Shaping a nanobody against a helix-turn-helix regulator

The surface this nanobody covers, on a bacterial helix-turn-helix transcriptional regulator, is a patch of helices and adjoining loops where hydrophobic side chains lie among charged ones.

Target sequence: MNDPQIEQKLIQVGQRLKALRKAKGYTNYEQFAYEHNIGRAQYGRYEKGSDLRLSSLFKVLQAMDISPEEFFREGFEEIGKNDK

Starting nanobody: QVQLQESGGGLVAAGGSLRLSCAASGNIFNIIFMGWYRQAPGKERELVASITSSGSTHYADSVKGRFTISRDNAKNTVYLAMASLKPEDTAVYYCAALDLSLVGVSDFGGSAYHYWGQGTQVTVSS

A model of the two together, with the target as the first chain:
């Protein structure tokens, strides 16, 4: 099922993952994935907004040393509200 | 708006030590990553060290074992302790901060970091 609001939030997740990776000093997403035992092609798809399992997201956030609260603190408030 | 103010730069002999400070002020709620970058004349700006709000650190290979990044969350201040300094460490050192709420909104030029200090000069003499 393709809900455009949800798809846009998945893109936003991927953009945040990319920003965090670059902020940690990894200009190459494959190097980041390799060093943290994450599938390289799989991780590349996450940064592009592909859907992912919650366990996969938690594994990536552990590699970033970022809590889920910090990761989702702002920018996702529309999730869980009635859309008018 | 977030403001970053560096201090602690200067001239030091090779083998010496310096400690840089970066105080963050303003709307800092969403500032999760902070880091130190440096830029020598004619070179691209490079990451030296970064630190998360939880205290997790990352270092460039060229400074591992010599530099230590730390933060004082009560003062919203990040430090870079530099030891065993070498002439090749000579550069302008910049403090930088990432605001996750701005990702995808104002990423002109592809930079991950949104806020930058004015820079502080570190000069290591032989």
């Amino acid at each position: 099922m393709n809900d455009p609001q949800i798809e846009q939030k998945l893109i936003q997740v991927g953009q945040r993952l990319k920003a965090l990776r670059k902020a940690k000093g990894y200009t190459n997403y494959e190097q980041f994935a390799y060093e943290h035992n994450i599938g390289r092609a799989q991780y590349g798809r996450y940064e592009k907004g592909s859907d992912l399992r919650l366990s996969s997201l938690f594994k990536v956030l552990q590699a970033m040393d970022i809590s889920p609260e910090e990761f989702f603190r702002e920018g996702f408030e529309e999730i869980g509200k009635n859309d008018k | 708006q977030v403001q970053l103010q560096e201090s602690g730069g200067g001239l030091v002999a090779a083998g010496g030590s310096l400690r840089l400070s970066c105080a963050a002020s303003g709307n800092i709620f969403n500032i999760i990553f902070m880091g130190w970058y440096r830029q020598a004349p004619g070179k691209e700006r490079e990451l030296v060290a970064s630190i998360t709000s939880s205290g997790s650190t990352h270092y460039a290979d060229s400074v591992k074992g010599r530099f230590t990044i730390s933060r004082d969350n009560a003062k919203n201040t990040v430090y870079l302790a530099m030891a065993s300094l070498k002439p090749e460490d000579t550069a302008v050192y910049y403090c930088a901060a990432l605001d996750l709420s701005l990702v995808g909104v104002s990423d002109f030029g592809g930079s991950a970091y949104h806020y930058w200090g004015q820079g502080t000069q570190v000069t290591v003499s032989s």

The patch includes the target's nonpolar Ala19, Leu20, Ala23 and Ile66, basic Arg16, Lys22, Lys24 and Arg73, and acidic Asp65, Glu70 and Glu74. Every structure and binding outcome here comes from computation, not experiment. Numbering is sequential along each chain and follows no antibody scheme.

Each variant is made from the template, the best design so far, and compared with it. Edited residues always belong to the nanobody's binding loops, CDR1 to CDR3, and their contact partners to the target.

We begin with S50Q+A112L. Ser50 in CDR2 grazes Ala23 and Lys24, and Ala112 in CDR3 rests against Lys22. The predicted result is a loss of binding. The variant cannot be placed reliably on the target, so crowding by the larger side chains is only a guess.

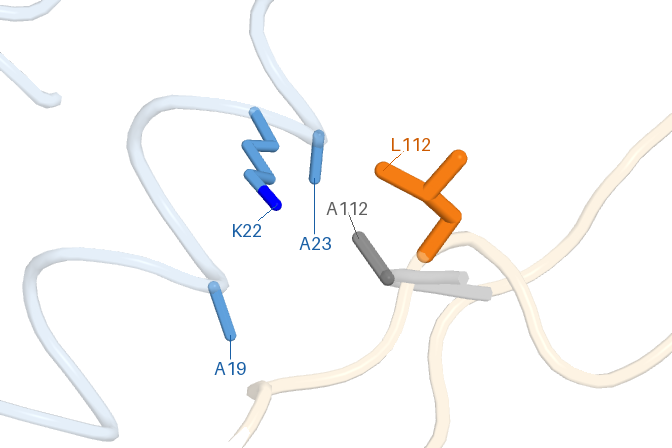
A112L near the target's Ala19, Lys22 and Ala23, with the old side chain gray, the new one orange and target residues blue. In every panel, a dashed line is a polar contact in that particular model; the text counts only contacts that most of the models share.

S50D+S101E changes Ser50 again, along with CDR3's Ser101, which lies against Glu74. Relative to the template, this makes a far poorer predicted binder. No dependable pose emerges. A glutamate beside Glu74 could be repelled, but Asp50 may share the blame.

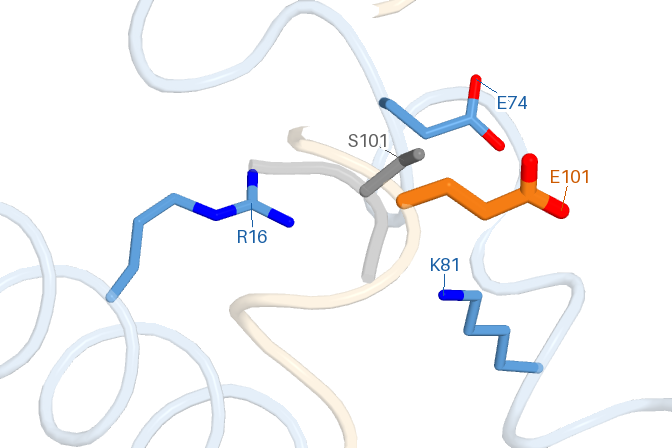
S101E with the target's Arg16, Glu74 and Lys81.

S106T+S111T adds a methyl group to two CDR3 serines, neither in steady contact with the target. Under these edits, modelled binding is better, and the variant becomes the template. The threonines make no steady contact either, leaving the gain unexplained, though their branching might restrain the loop.

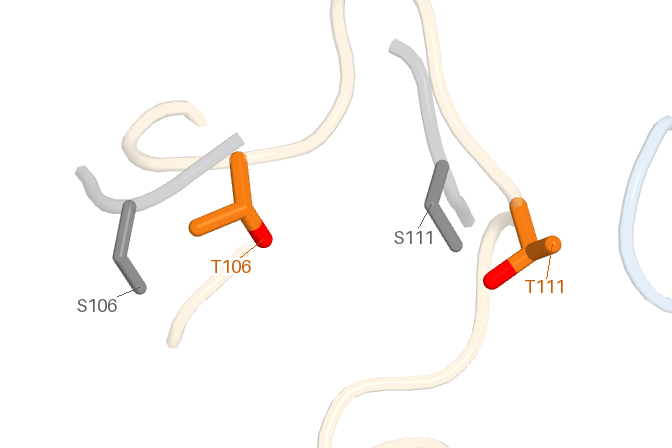
S106T and S111T, with no target residue near enough to draw.

In F33I+F108V, CDR1's Phe33 starts against Leu20, Ala23 and Lys24, while CDR3's Phe108 only brushes Lys22. This form is predicted to grip more tightly, and both edits carry forward. Ile33 keeps those partners and adds Ile66, while Val108 has no lasting contact. Elsewhere, the binder's His58 meets Tyr26 and its Leu98 meets Leu20. Removing a rigid ring may let the surfaces settle together, though neither edit is tested alone.

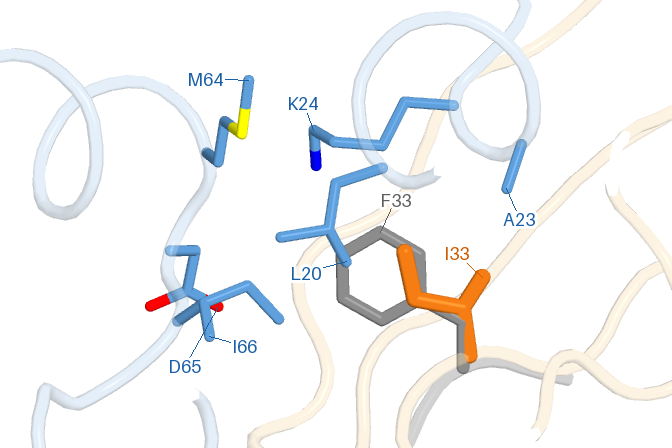
F33I among the target's Leu20, Ala23, Lys24 and Ile66.

F29S+G110D alters two residues that hydrogen-bond through their backbones: CDR1's Phe29 to Arg73, which it also leans on, and CDR3's Gly110 to Lys22. As a result, predicted affinity roughly holds, and the template stays. Ser29 keeps the backbone bond, while Asp110 merely skims Lys22. The ring and the Lys22 bond both appear dispensable.

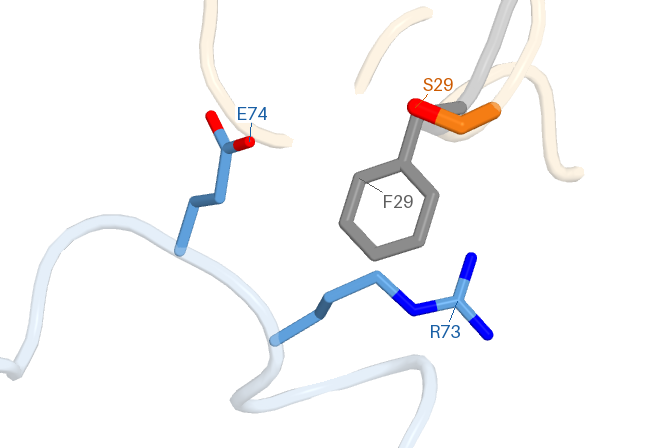
F29S beside the target's Arg73 and Glu74.

L100D+Y113P falls within CDR3. Leu100 lies against Arg16 and Leu20, its backbone bonded to Arg16, while Tyr113 covers Ala23 and hydrogen-bonds to that residue's backbone. The computed binding call is a large loss. Without a trustworthy pose, we can only infer causes: aspartate brings charge to a nonpolar contact, and proline removes a ring while constraining the backbone.

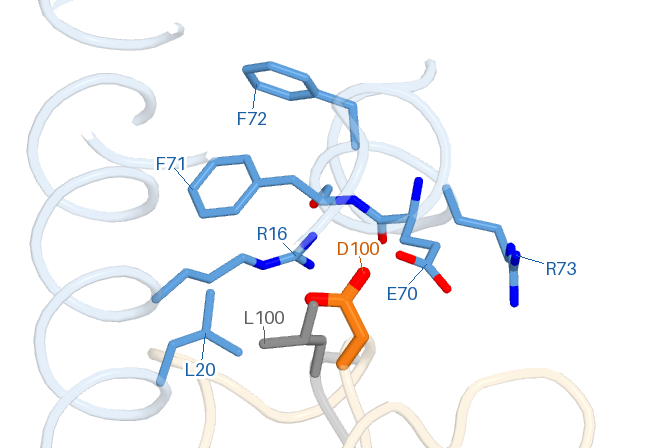
L100D, laid onto the earlier design's pose, near the target's Arg16, Leu20, Glu70 and Phe71.

S101G removes a CDR3 side chain that now only lightly touches Arg16 and Glu74. Relative to the template, the variant is a roughly equivalent predicted binder and is not kept. Glycine makes the same faint contacts, suggesting that the hydroxyl contributes little.

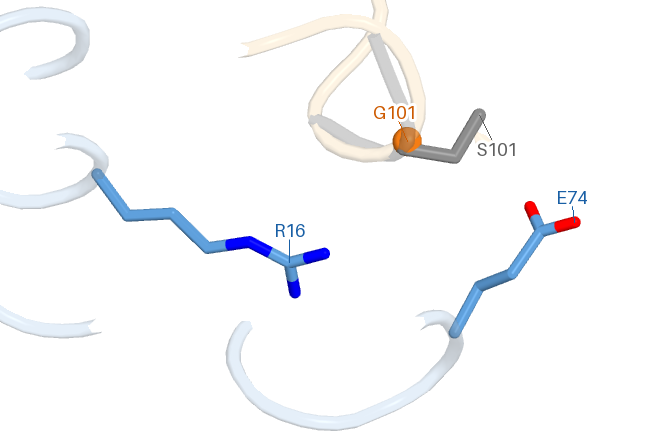
S101G near the target's Arg16 and Glu74.

I32V trims one carbon from a CDR1 residue that sits against Ile66 and Glu70. Under this edit, predicted binding is better, and Val32 joins the template. It keeps Ile66 and releases Glu70, while the binder's Thr52 gains packing against Asp65. The shorter side chain probably lets neighboring CDR2 seat more comfortably.

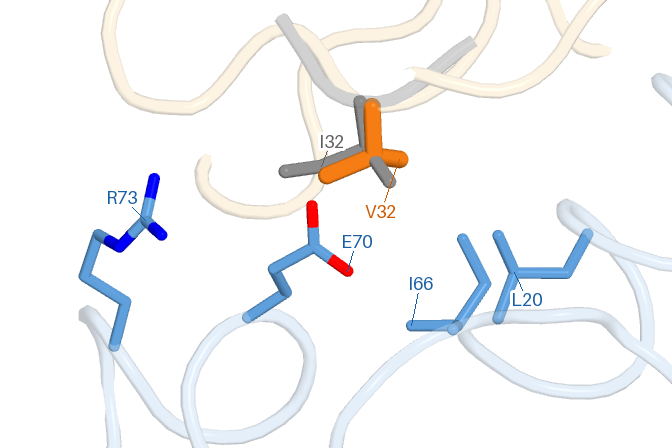
I32V with the target's Leu20, Ile66, Glu70 and Arg73.

T52N+V103H replaces CDR2's Thr52, which touches and hydrogen-bonds to Asp65, and CDR3's Val103, which lies across Gln15, Arg16 and Ala19. This form is expected to grip far less tightly. Asn52 bonds to Asp65's backbone instead and loses the packing. His103 gains a backbone bond to Arg16 but leaves Gln15, and the binder's Ala112 comes away from Lys22 and Ala23. One or both larger residues may disturb the fit more than a new bond can repay.

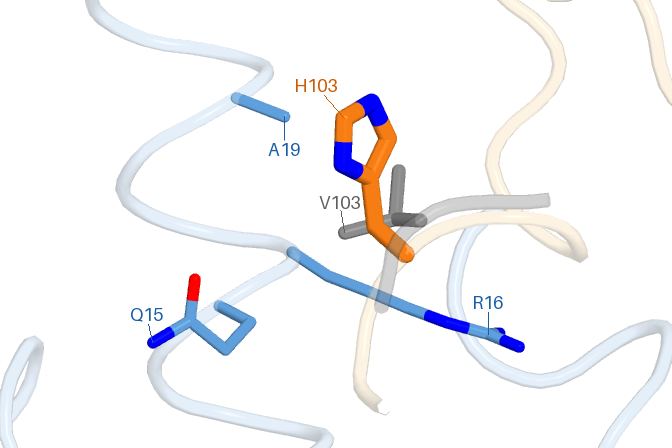
V103H against the target's Gln15, Arg16 and Ala19.

In S54D+L100G, CDR2's Ser54 starts hydrogen-bonded to Asp65, and Leu100 now contacts Arg16, Leu20 and Phe71. With these edits, computed affinity decreases sharply. The bound arrangement is uncertain, but glycine cannot supply leucine's hydrophobic bulk, and Asp54 could repel Asp65.

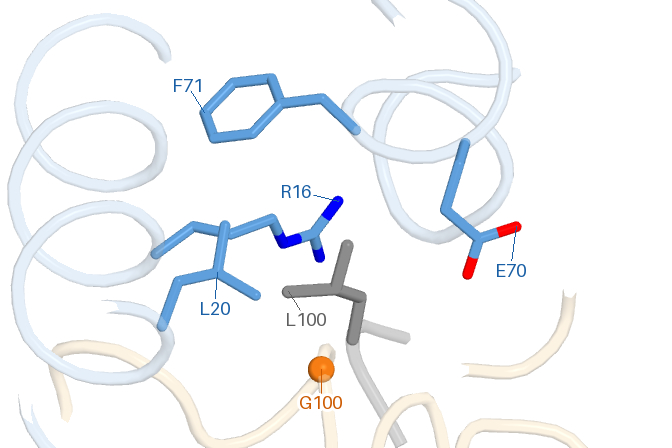
L100G with the target's Arg16, Leu20, Glu70 and Phe71.

N30M+T52S changes two residues that touch and hydrogen-bond to acids: CDR1's Asn30 at Glu74 and Thr52 at Asp65. The binding prediction is essentially no change, so the template stands. Met30 lies along Arg73 and Glu74, Ser52 scarcely reaches Asp65, and the binder's Ser54 gains a bond to Asp65's backbone. The new contacts may offset the lost ones.

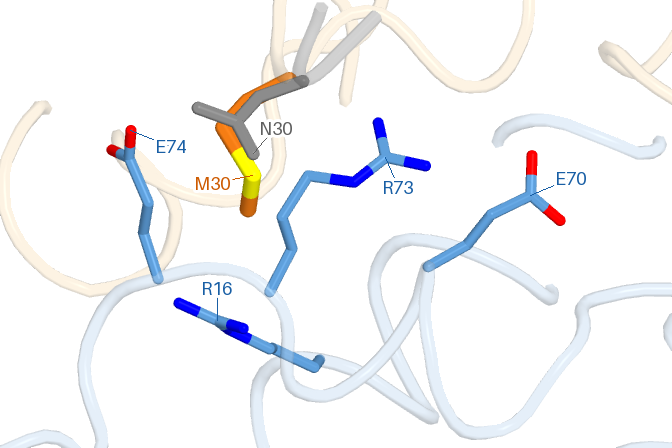
N30M near the target's Arg16, Glu70, Arg73 and Glu74.

S56Q+Y113K edits CDR2's Ser56, resting on Asp65, and Tyr113, the partner of Ala23. Relative to the template, the pair makes a poorer binder in the model. Gln56 keeps Asp65 and adds a hydrogen bond to Lys24, but Lys113 finds no stable partner, and the binder's Ala112 loses Lys22 and Ala23. Removing the tyrosine plausibly loosens this end of CDR3, although its effect is not isolated.

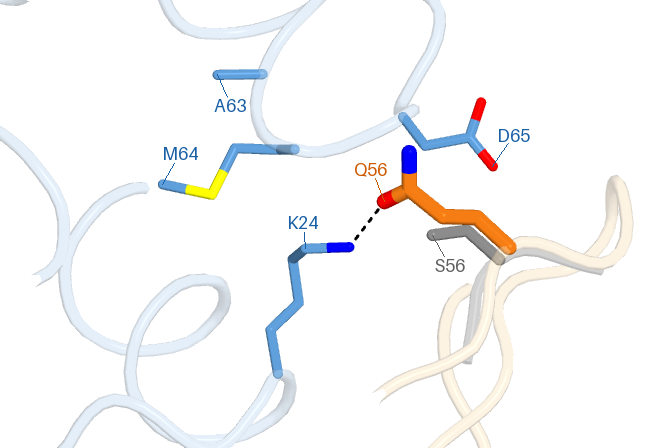
S56Q beside the target's Lys24, Ala63, Met64 and Asp65.

S50F+S53R enlarges two CDR2 serines: Ser50, at the fringe of Ala23 and Lys24, and Ser53, hydrogen-bonded to Glu70. Under these edits, predicted binding is worse. Phe50 presses on Lys24, and Arg53 forms a salt bridge with Glu70 but approaches the positive Arg73. The binder's Ile33 loses Leu20 and Ala23, and its His58 loses a bond to Lys24's backbone. Crowding and repulsion may outweigh the salt bridge and the new bonds from its Ser56 to Asp65 and its Gly109 to Lys22.

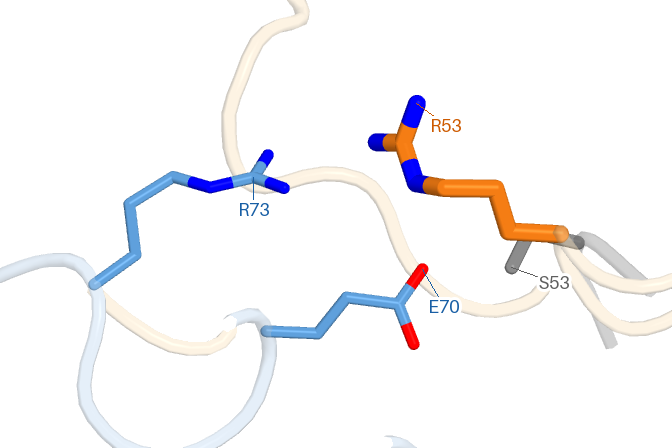
S53R with the target's Glu70 and Arg73.

S54G removes the CDR2 side chain of Ser54, which hydrogen-bonds to Asp65. This form grips more tightly in the prediction and becomes the template. Gly54 hardly touches Asp65, and the binder's Ile33 leaves Lys24, but its Ser50 now nestles against Lys24 and bonds to that residue's backbone. Glycine's flexibility may allow a loop position worth more than the surrendered bond.

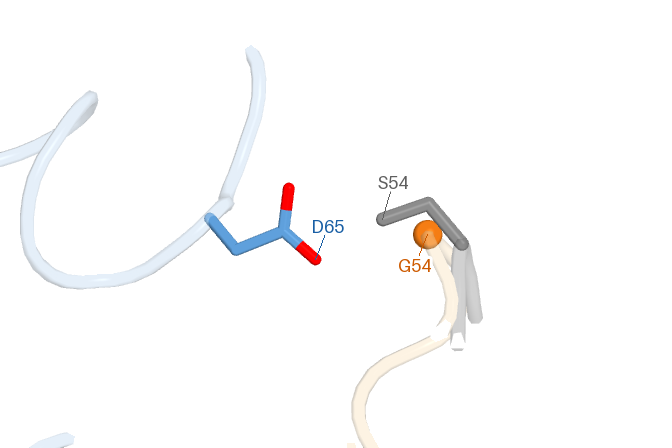
S54G beside the target's Asp65.

V105L+G110E changes CDR3's Val105, which has no regular partner, and Gly110, whose backbone bonds to Lys22. As a result, expected affinity holds about level, and neither edit is kept. Leu105 stays unengaged and Glu110 only grazes Lys22. As with Asp110, an acid near this lysine yields no salt bridge.

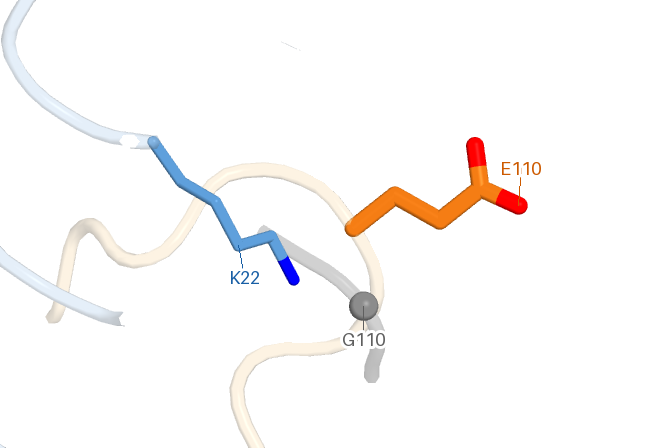
G110E near the target's Lys22.

V32R puts a long, charged side chain where CDR1's valine meets Ile66. The computed call on binding is a loss. Arg32 reaches both Ile66 and Glu70 but sits close to Arg73. Like-charge repulsion is a likely cost, and excess size would also fit valine's advantage over isoleucine.

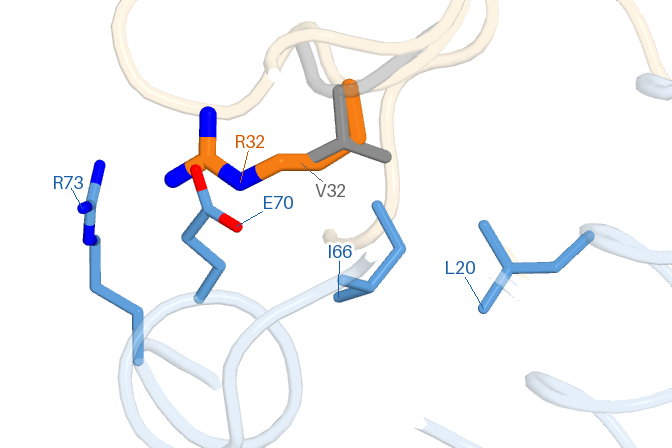
V32R among the target's Leu20, Ile66, Glu70 and Arg73.

The best design overall carries I32V+F33I+S54G+S106T+F108V+S111T. Its interface is modelled with confidence, and it is predicted to bind far better than the starting nanobody.

Final sequence: QVQLQESGGGLVAAGGSLRLSCAASGNIFNIVIMGWYRQAPGKERELVASITSGGSTHYADSVKGRFTISRDNAKNTVYLAMASLKPEDTAVYYCAALDLSLVGVTDVGGTAYHYWGQGTQVTVSS

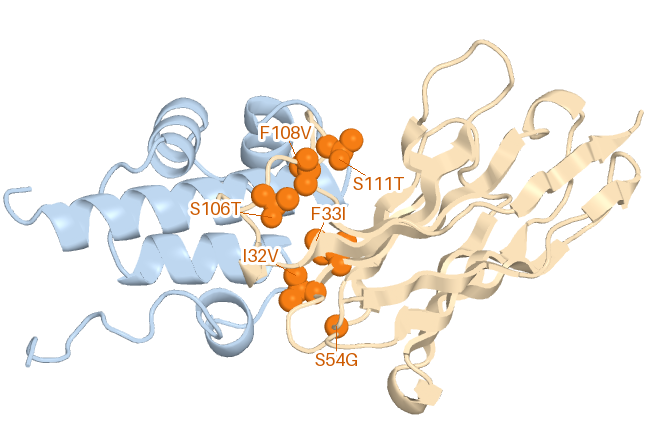
The final complex, with the target pale blue, the binder pale orange and side chains that differ from the start as orange spheres.

Against this target, the predictions favor aliphatic side chains over the nonpolar patch: the binder's Val32 on Ile66, Ile33 and Leu98 on Leu20 and Ala23, Leu100 on Arg16 and Leu20, and Val103 on Ala19. Small Ala112 and aromatic Tyr113 complete the cover of Ala23. The preference for a compact residue at position 32 is the best established, since evidence for the others comes from paired edits or contacts alone.

Around that core, they favor a CDR2 of mostly small residues, with glycine at 54, Ser50 and His58 bonding to the backbone of the target's Lys24, Thr52 and Ser56 meeting its Asp65, and Ser53 meeting its Glu70. Binder positions 29, 30, 105 and 110 appear tolerant. The predictions argue against enlarging Ser50, giving up Leu100 or Tyr113, placing acids beside the target's Asp65 or Glu74, and reaching for its Glu70 with an arginine that must also face Arg73.